# Mutating an antibody against an Alkalimonas DUF2835 protein

The target is a DUF2835 domain-containing protein from Alkalimonas: MALYQFFLHLSAEECLGYYQGHYRNLIVTAKSGERIQIPAKHFHRFIQKDGIHGLFTILLDKDGKLIKLIKNS

The starting antibody Fv, numbered sequentially along each chain: VH: EVQLVESGGGLVQPGGSLRLSCAASGYTISDYAMNWVRQAPGKGLEWVGDIQPDDGKTNYNQNFKDRFTISRDKSKNTAYLQMNSLRAEDTAVYYCARSYHHPLFGQWMDYWGQGTLVTVSS VL: DIQMTQSPSSLSASVGDRVTITCRASESPSDIEPNILNWFQQKPGKAPKLLIYSASRLQSGVPSRFSGSGSGTDFTLTISSLQPEDFATYYCHQIQGTSQAFGQGTKVEIK

The two are predicted to dock like this:
């Protein structure tokens, strides 16, 4: 079990662009420095008029599979 | 405009210590990761380590573990590389470089300082 | 820690030549730890300059004769028609997890 926090900032234009290119992965940098690839589809419910902006927490199992993704702010 | 200026290089004896500074201007250093990269004379680039934005977690190339420490001072907008137990093979130009991160495209070093020379010699 | 093997270590070329430099990562990407790869140019006495990010994306102000390609563990920098200002040393740069590494460098010299 691994827990990571990261800031994510995507503009509205960037969000629209990858919708047009189908679901893609995002590369986030955890506060501890790990570069983690996450399927972009998990972030769709957090999209606002101005894009995606906030602090997120992700929980991964021992094989690196997504268990939970939470927007903290 | 973003600028990075290293300082604190010089001549030091083996076993000695030296602290390098990387003064940043044009942005707030705690908003981006900062890297230290060195280059021995006539040799290639070697990543030393980084300090992450916000809470300042540090990561190191295994070769420098326990001898080198990266830190920063937000009030001075300056990052530091503390080097201890110096050896002749630590002779190099030391650069600081800011990392930019984009969720679609990854991460790269977008601004570099000019470098500061450290010479470890008897 | 990750390692990058860059090839060749040096080459001699003439203005107008096509130049190809390769870089191989020691570790494959995983579902959650991608290989992030960039290319830098360095001239004597100067700091490195970013040419290519995200394997194939050209940095602003870099001439279109530079291109990057590859994925997984194998990556290529190509200069389609070498110019006098391109004689320099080139480095690949990889990020995976919390680790970063540069290739050994490729020195491009005048023939």
């Amino acid at each position: 079990m691994a827990l990571y926090q990261f800031f994510l900032h995507l503009s509205a234009e960037e969000c629209l662009g990858y919708y047009q290119g189908h679901y893609r992965n995002l590369i986030v940098t955890a506060k501890s420095g790990e570069r983690i690839q996450i399927p972009a589809k998990h972030f769709h419910r957090f999209i606002q008029k101005d894009g995606i902006h906030g602090l997120f927490t992700i929980l991964l199992d021992k094989d690196g599979k997504l268990i939970k993704l939470i927007k903290n702010s | 405009e973003v600028q990075l200026v290293e300082s604190g290089g010089g001549l030091v004896q083996p076993g000695g210590s030296l602290r390098l500074s990387c003064a940043a201007s044009g942005y707030t250093i705690s908003d981006y990761a900062m890297n230290w990269v060195r280059q021995a004379p006539g040799k290639g680039l070697e990543w030393v380590g980084d300090i992450q934005p916000d809470d300042g977690k540090t990561n190191y190339n295994q070769n420098f573990k326990d001898r080198f420490t990266i830190s920063r001072d937000k009030s001075k907008n300056t990052a530091y590389l503390q080097m201890n137990s110096l050896r002749a093979e630590d002779t190099a130009v030391y650069y600081c470089a800011r990392s930019y991160h984009h969720p679609l495209f990854g991460q790269w070093m977008d601004y570099w300082g000019q470098g500061t020379l450290v010479t470890v010699s008897s | 820690d990750i390692q990058m093997t860059q090839s060749p270590s040096s080459l001699s070329a003439s203005v107008g030549d096509r130049v190809t430099i390769t870089c191989r990562a020691s570790e494959s990407p995983s579902d959650i730890e991608p290989n992030i790869l960039n290319w830098f140019q360095q001239k004597p006495g100067k700091a490195p300059k970013l040419l290519i990010y995200s394997a194939s994306r050209l940095q602003s102000g870099v001439p279109s004769r530079f291109s990057g390609s590859g994925s997984g563990t194998d990556f290529t920098l190509t200069i389609s028609s070498l110019q006098p200002e391109d004689f320099a040393t080139y480095y690949c740069h990889q990020i995976q997890g919390t680790s970063q590494a540069f290739g050994q460098g490729t020195k491009v010299e005048i023939k």

All structures and binding outcomes here are computed predictions, and none was measured.

## Trial 1: Heavy-chain histidine 101 to phenylalanine

Mutating heavy-chain histidine 101 to phenylalanine is predicted to worsen binding. The histidine rests against target Val28 and Thr29, hydrogen bonding to Thr29 and the Ile27 backbone. Phenylalanine's ring cannot form such bonds, a plausible cause, though the variant cannot be placed reliably on the target. The starting antibody remains the working design.

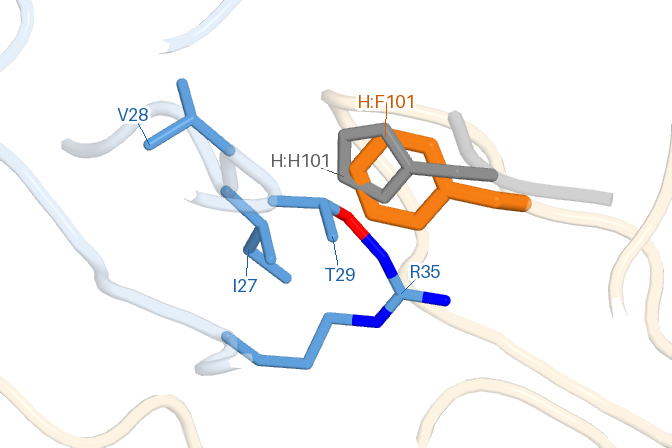
Heavy-chain histidine 101 (gray) to phenylalanine (orange), with target Ile27, Val28 and Thr29 in blue. The close-ups each come from a single predicted structure, whose polar contacts are dashed; the description keeps to bonds found in a majority of the models.

## Trial 2: Heavy-chain glutamine 52 to arginine and glycine 106 to tyrosine; light-chain isoleucine 32 to leucine

This combination ranks lower and is dropped. In the working design, heavy-chain Gln52 meets target Gly33, and heavy-chain Gly106 grazes target Ile27. Light-chain Ile32 touches target Gly64 and pairs its backbone with target Gln37. The new contacts are uncertain, and no single mutation can be blamed.

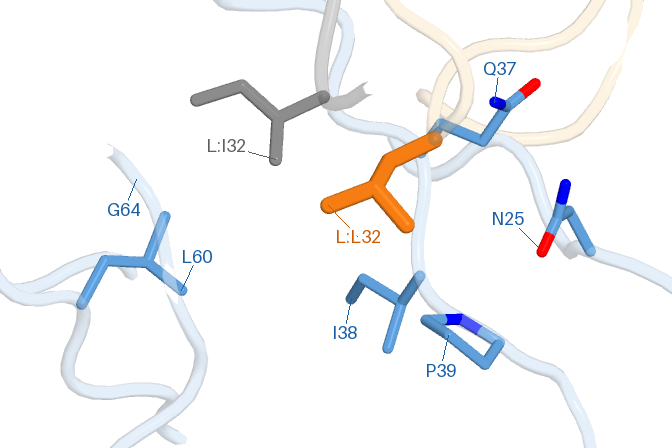
Light-chain isoleucine 32 to leucine, overlaid on the earlier pose near target Gln37, Leu60 and Gly64.

## Trial 3: Heavy-chain glycine 106 to leucine

With leucine here, the antibody is predicted to bind worse, so glycine stays. Glycine only brushes target Ile27, and leucine's position is unclear. The loop may need glycine's small size or backbone freedom, which would also fit the tyrosine variant.

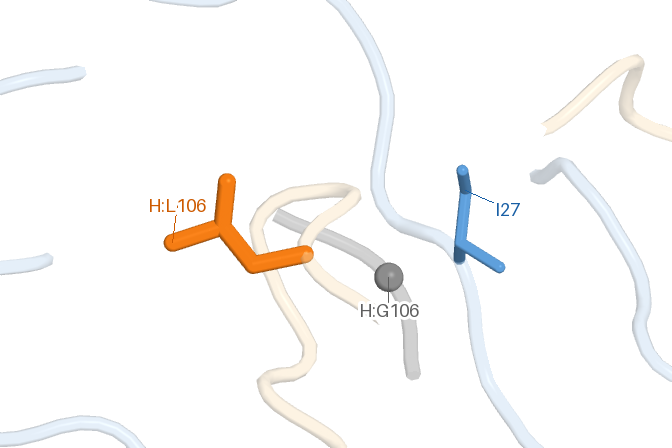
Heavy-chain glycine 106 to leucine, beside target Ile27.

## Trial 4: Heavy-chain aspartate 50 to serine; light-chain isoleucine 95 to threonine and glycine 97 to aspartate

Together these rank lower and are set aside. All the original residues meet target Arg35: heavy-chain Asp50 faintly, light-chain Ile95 by packing, and light-chain Gly97 through backbone hydrogen bonds. The arginine's surroundings may be disturbed, but there is no dependable model to show how.

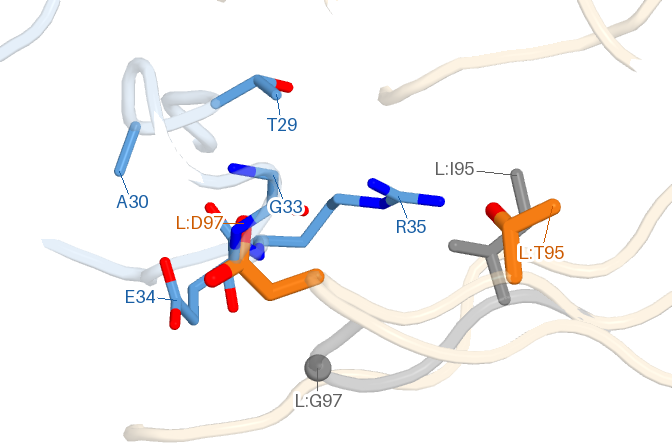
Light-chain glycine 97 to aspartate and isoleucine 95 to threonine, overlaid on the earlier pose near target Glu34 and Arg35.

## Trial 5: Light-chain proline 34 to leucine

Predicted binding worsens with leucine, and proline is retained. Its ring lies against target Ile27 and Gln37. Proline restricts the backbone, so replacing it may loosen the first light-chain loop, although the variant's binding geometry is unresolved.

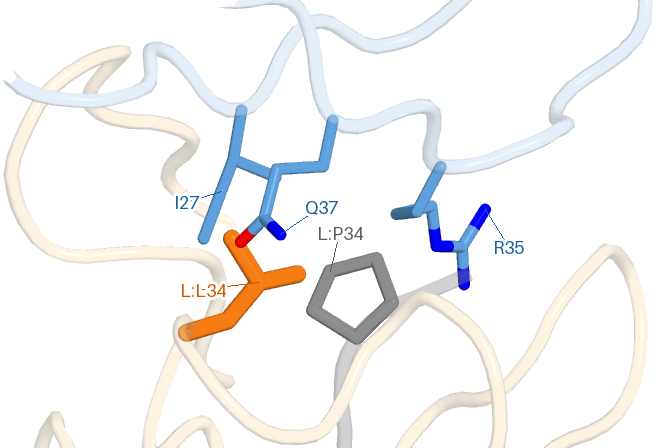
Light-chain proline 34 to leucine, superimposed on the earlier pose with target Ile27, Arg35 and Gln37.

## Trial 6: Heavy-chain leucine 104 to serine; light-chain proline 34 to serine and isoleucine 95 to tyrosine

The variant ranks below the working design, which stands. Heavy-chain Leu104 lightly touches target Leu10 and Leu26, while light-chain Pro34 sits against target Ile27 and Gln37, and light-chain Ile95 against target Arg35. Losing proline may again matter, but the effects cannot be separated and the new contacts are unknown.

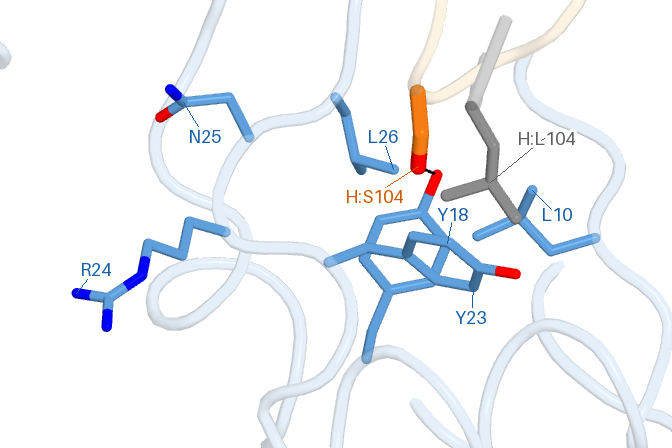
Heavy-chain leucine 104 to serine, near target Leu10, Tyr23 and Leu26.

## Trial 7: Heavy-chain aspartate 55 to serine and proline 103 to phenylalanine; light-chain isoleucine 32 to valine

This set is predicted to bind worse and is discarded. Heavy-chain Asp55 hardly reaches target Lys31, but heavy-chain Pro103 nestles against target Leu8 and Leu10. That proline and light-chain Ile32 pair backbones with target Ile27 and Gln37, respectively. The mutations might upset this pairing, though no trustworthy pose confirms it.

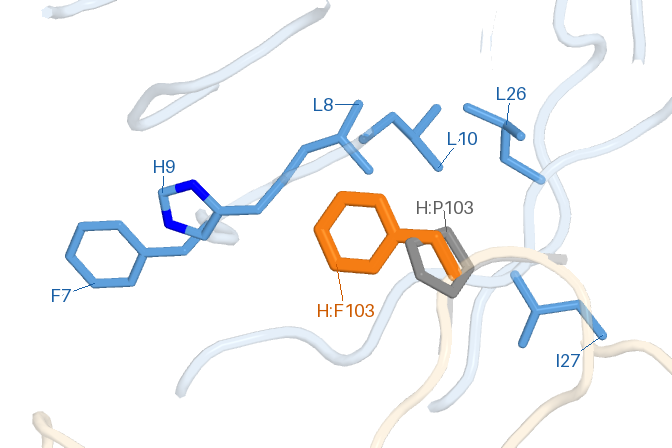
Heavy-chain proline 103 to phenylalanine, overlaid on the earlier pose near target Leu8, Leu10 and Ile27.

## Trial 8: Heavy-chain lysine 57 to valine

Valine ranks lower, so lysine stays. Lysine lies against target Ser32, which a short, branched side chain might not reach. With the variant's placement uncertain, that explanation is tentative.

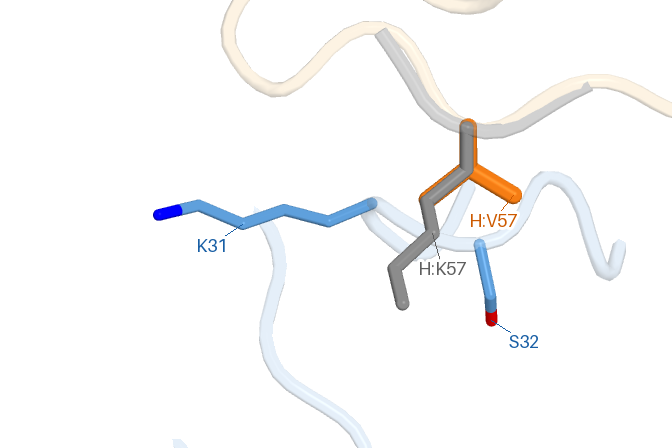
Heavy-chain lysine 57 to valine, superimposed on the earlier pose beside target Lys31 and Ser32.

## Trial 9: Light-chain aspartate 31 to valine, glycine 97 to isoleucine and serine 99 to lysine

The prediction is worse binding, and none of these is kept. Light-chain Asp31 and Gly97 use their backbones to bond to target Gln37 and Arg35, respectively, while light-chain Ser99 has no lasting contact. Bulk in place of glycine could distort the loop, but this trial neither isolates that change nor yields a reliable complex.

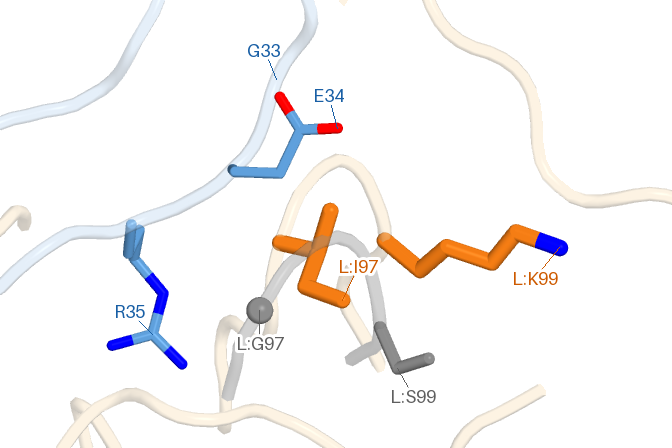
Light-chain glycine 97 to isoleucine and serine 99 to lysine, near target Gly33, Glu34 and Arg35.

## Trial 10: Light-chain isoleucine 95 to threonine

On its own, this mutation ranks lower, leaving the working design unchanged. Isoleucine offers target Arg35 a nonpolar surface, and threonine's hydroxyl may suit that spot poorly, though its contacts are unresolved. It could account for some of the loss in trial 4.

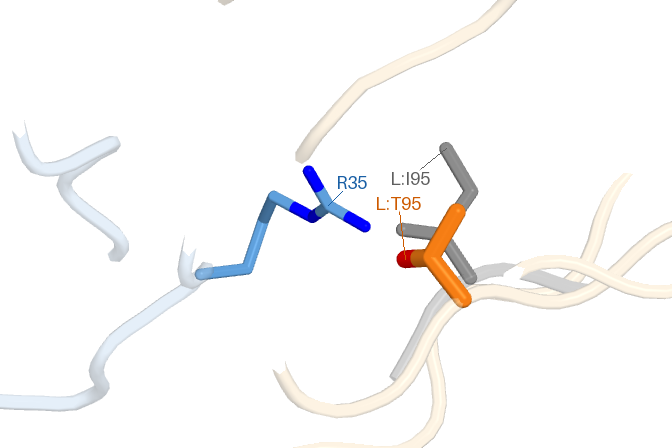
Light-chain isoleucine 95 to threonine, beside target Arg35.

## Trial 11: Heavy-chain aspartate 55 to glutamate, histidine 102 to arginine and glutamine 107 to aspartate

This variant is predicted to bind far better and becomes the working design. Where aspartate only skimmed target Lys31, the longer heavy-chain Glu55 lies against it and forms a salt bridge. Heavy-chain Arg102 turns a hydrogen bond with target Glu14 into a salt bridge. Heavy-chain Asp107 trades faint contact with target Thr29 and Arg35 for a salt bridge to Arg35.

Matching charges probably drives the gain, though no mutation can be credited alone. Elsewhere, heavy-chain Pro103 gains contact with target Leu26, and light-chain Gly97 loses a hydrogen bond to target Arg35 but keeps their backbone pairing. Light-chain Glu33 now sits near the similarly charged target Glu34.

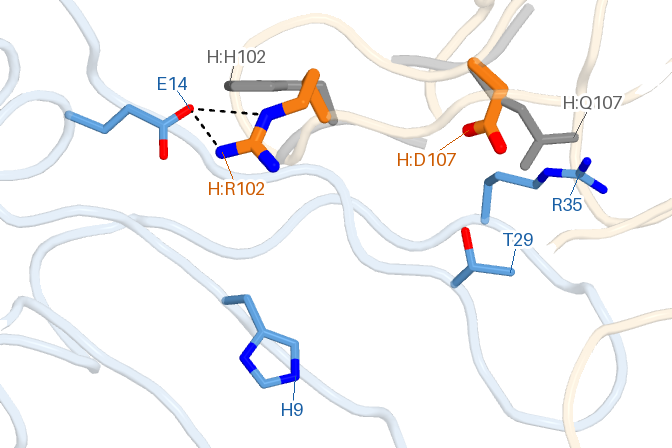
Heavy-chain histidine 102 to arginine and glutamine 107 to aspartate, with target Glu14, Thr29 and Arg35.

## Trial 12: Light-chain glutamate 33 to tyrosine

Tyrosine ranks higher and joins the working design. It removes the negative charge beside target Glu34, packs against target Glu34 and Ile36, and hydrogen bonds to target Tyr4. Both reduced repulsion and the new contacts probably help. Heavy-chain Asp107 also settles against target Arg35.

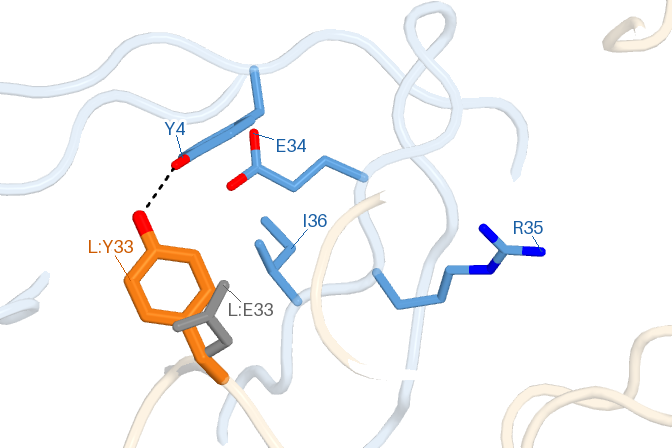
Light-chain glutamate 33 to tyrosine, with target Tyr4, Glu34 and Ile36.

## Trial 13: Light-chain aspartate 31 to alanine

Predicted binding is about the same with alanine, so aspartate stays. The hydrogen bond to target Gln37 comes from the backbone and survives, suggesting that the side chain matters little. New contacts from light-chain Ser30 to target Gln37 and light-chain Ile32 to target Ile36 bring no clear benefit.

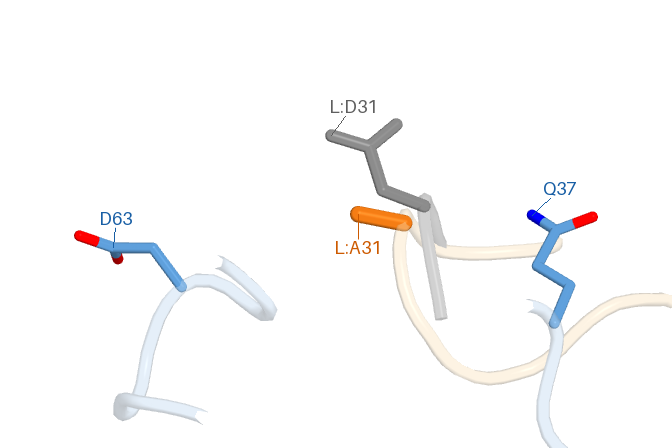
Light-chain aspartate 31 to alanine, near target Gln37 and Asp63.

## Trial 14: Heavy-chain leucine 104 to isoleucine and phenylalanine 105 to leucine; light-chain isoleucine 95 to valine

These rank roughly level with the working design and are not adopted. Heavy-chain position 104 keeps target Glu14 and Tyr23 but loses Leu10, while heavy-chain position 105 lets go of target Tyr23. Light-chain Val95 still meets target Arg35, and light-chain Gly97 regains its lost hydrogen bond, so gains may offset losses. Valine resembles threonine in shape, hinting that polarity was the trouble in trial 10.

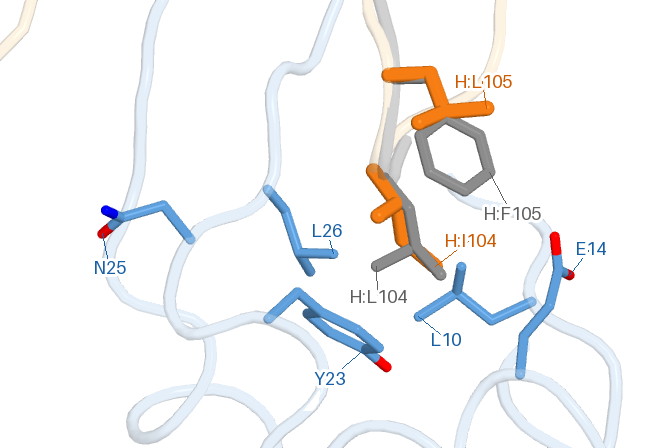
Heavy-chain leucine 104 to isoleucine and phenylalanine 105 to leucine, with target Leu10, Glu14 and Tyr23.

## Trial 15: Heavy-chain aspartate 54 to tyrosine

The ranking hardly moves, and aspartate is retained. Tyrosine rests on target Phe7, which aspartate scarcely reaches, but heavy-chain Asp107 loses its packing against target Arg35. These effects may cancel.

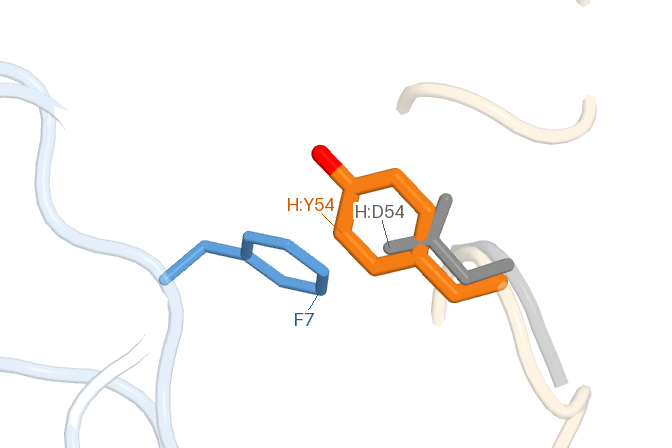
Heavy-chain aspartate 54 to tyrosine, beside target Phe7.

## The resulting design

The best design comes from trial 12 and is predicted to bind far better than the start. It carries heavy-chain Glu55, Arg102 and Asp107 with light-chain Tyr33.

Its sequence: VH: EVQLVESGGGLVQPGGSLRLSCAASGYTISDYAMNWVRQAPGKGLEWVGDIQPDEGKTNYNQNFKDRFTISRDKSKNTAYLQMNSLRAEDTAVYYCARSYHRPLFGDWMDYWGQGTLVTVSS VL: DIQMTQSPSSLSASVGDRVTITCRASESPSDIYPNILNWFQQKPGKAPKLLIYSASRLQSGVPSRFSGSGSGTDFTLTISSLQPEDFATYYCHQIQGTSQAFGQGTKVEIK

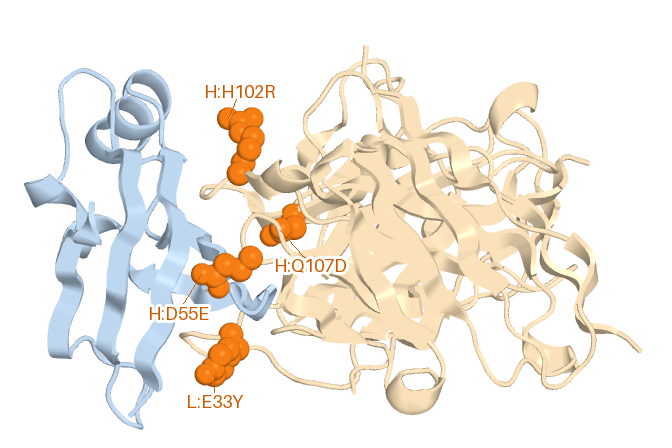
The final complex, with the target pale blue, the antibody pale orange and mutated side chains as orange spheres.

## What this target wants

The predictions favor complementary charges, tested here as a group: heavy-chain Glu55, Arg102 and Asp107 facing target Lys31, Glu14 and Arg35. Beside target Glu34, they prefer tyrosine to an acid at light-chain position 33.

Backbone pairing also carries the modelled interface, joining heavy-chain Pro103 to target Ile27, light-chain Gly97 to target Arg35, and light-chain Ile32 to target Gln37. Around these, the predictions favor hydrogen-bonding histidine at heavy-chain 101, long lysine at heavy-chain 57, proline at light-chain 34 and a compact nonpolar side chain at light-chain 95.

They argue against bulk at heavy-chain Gly106 and polarity at light-chain 95. Replacing the backbone-paired residues also looks risky, although those mutations were tried only in combination.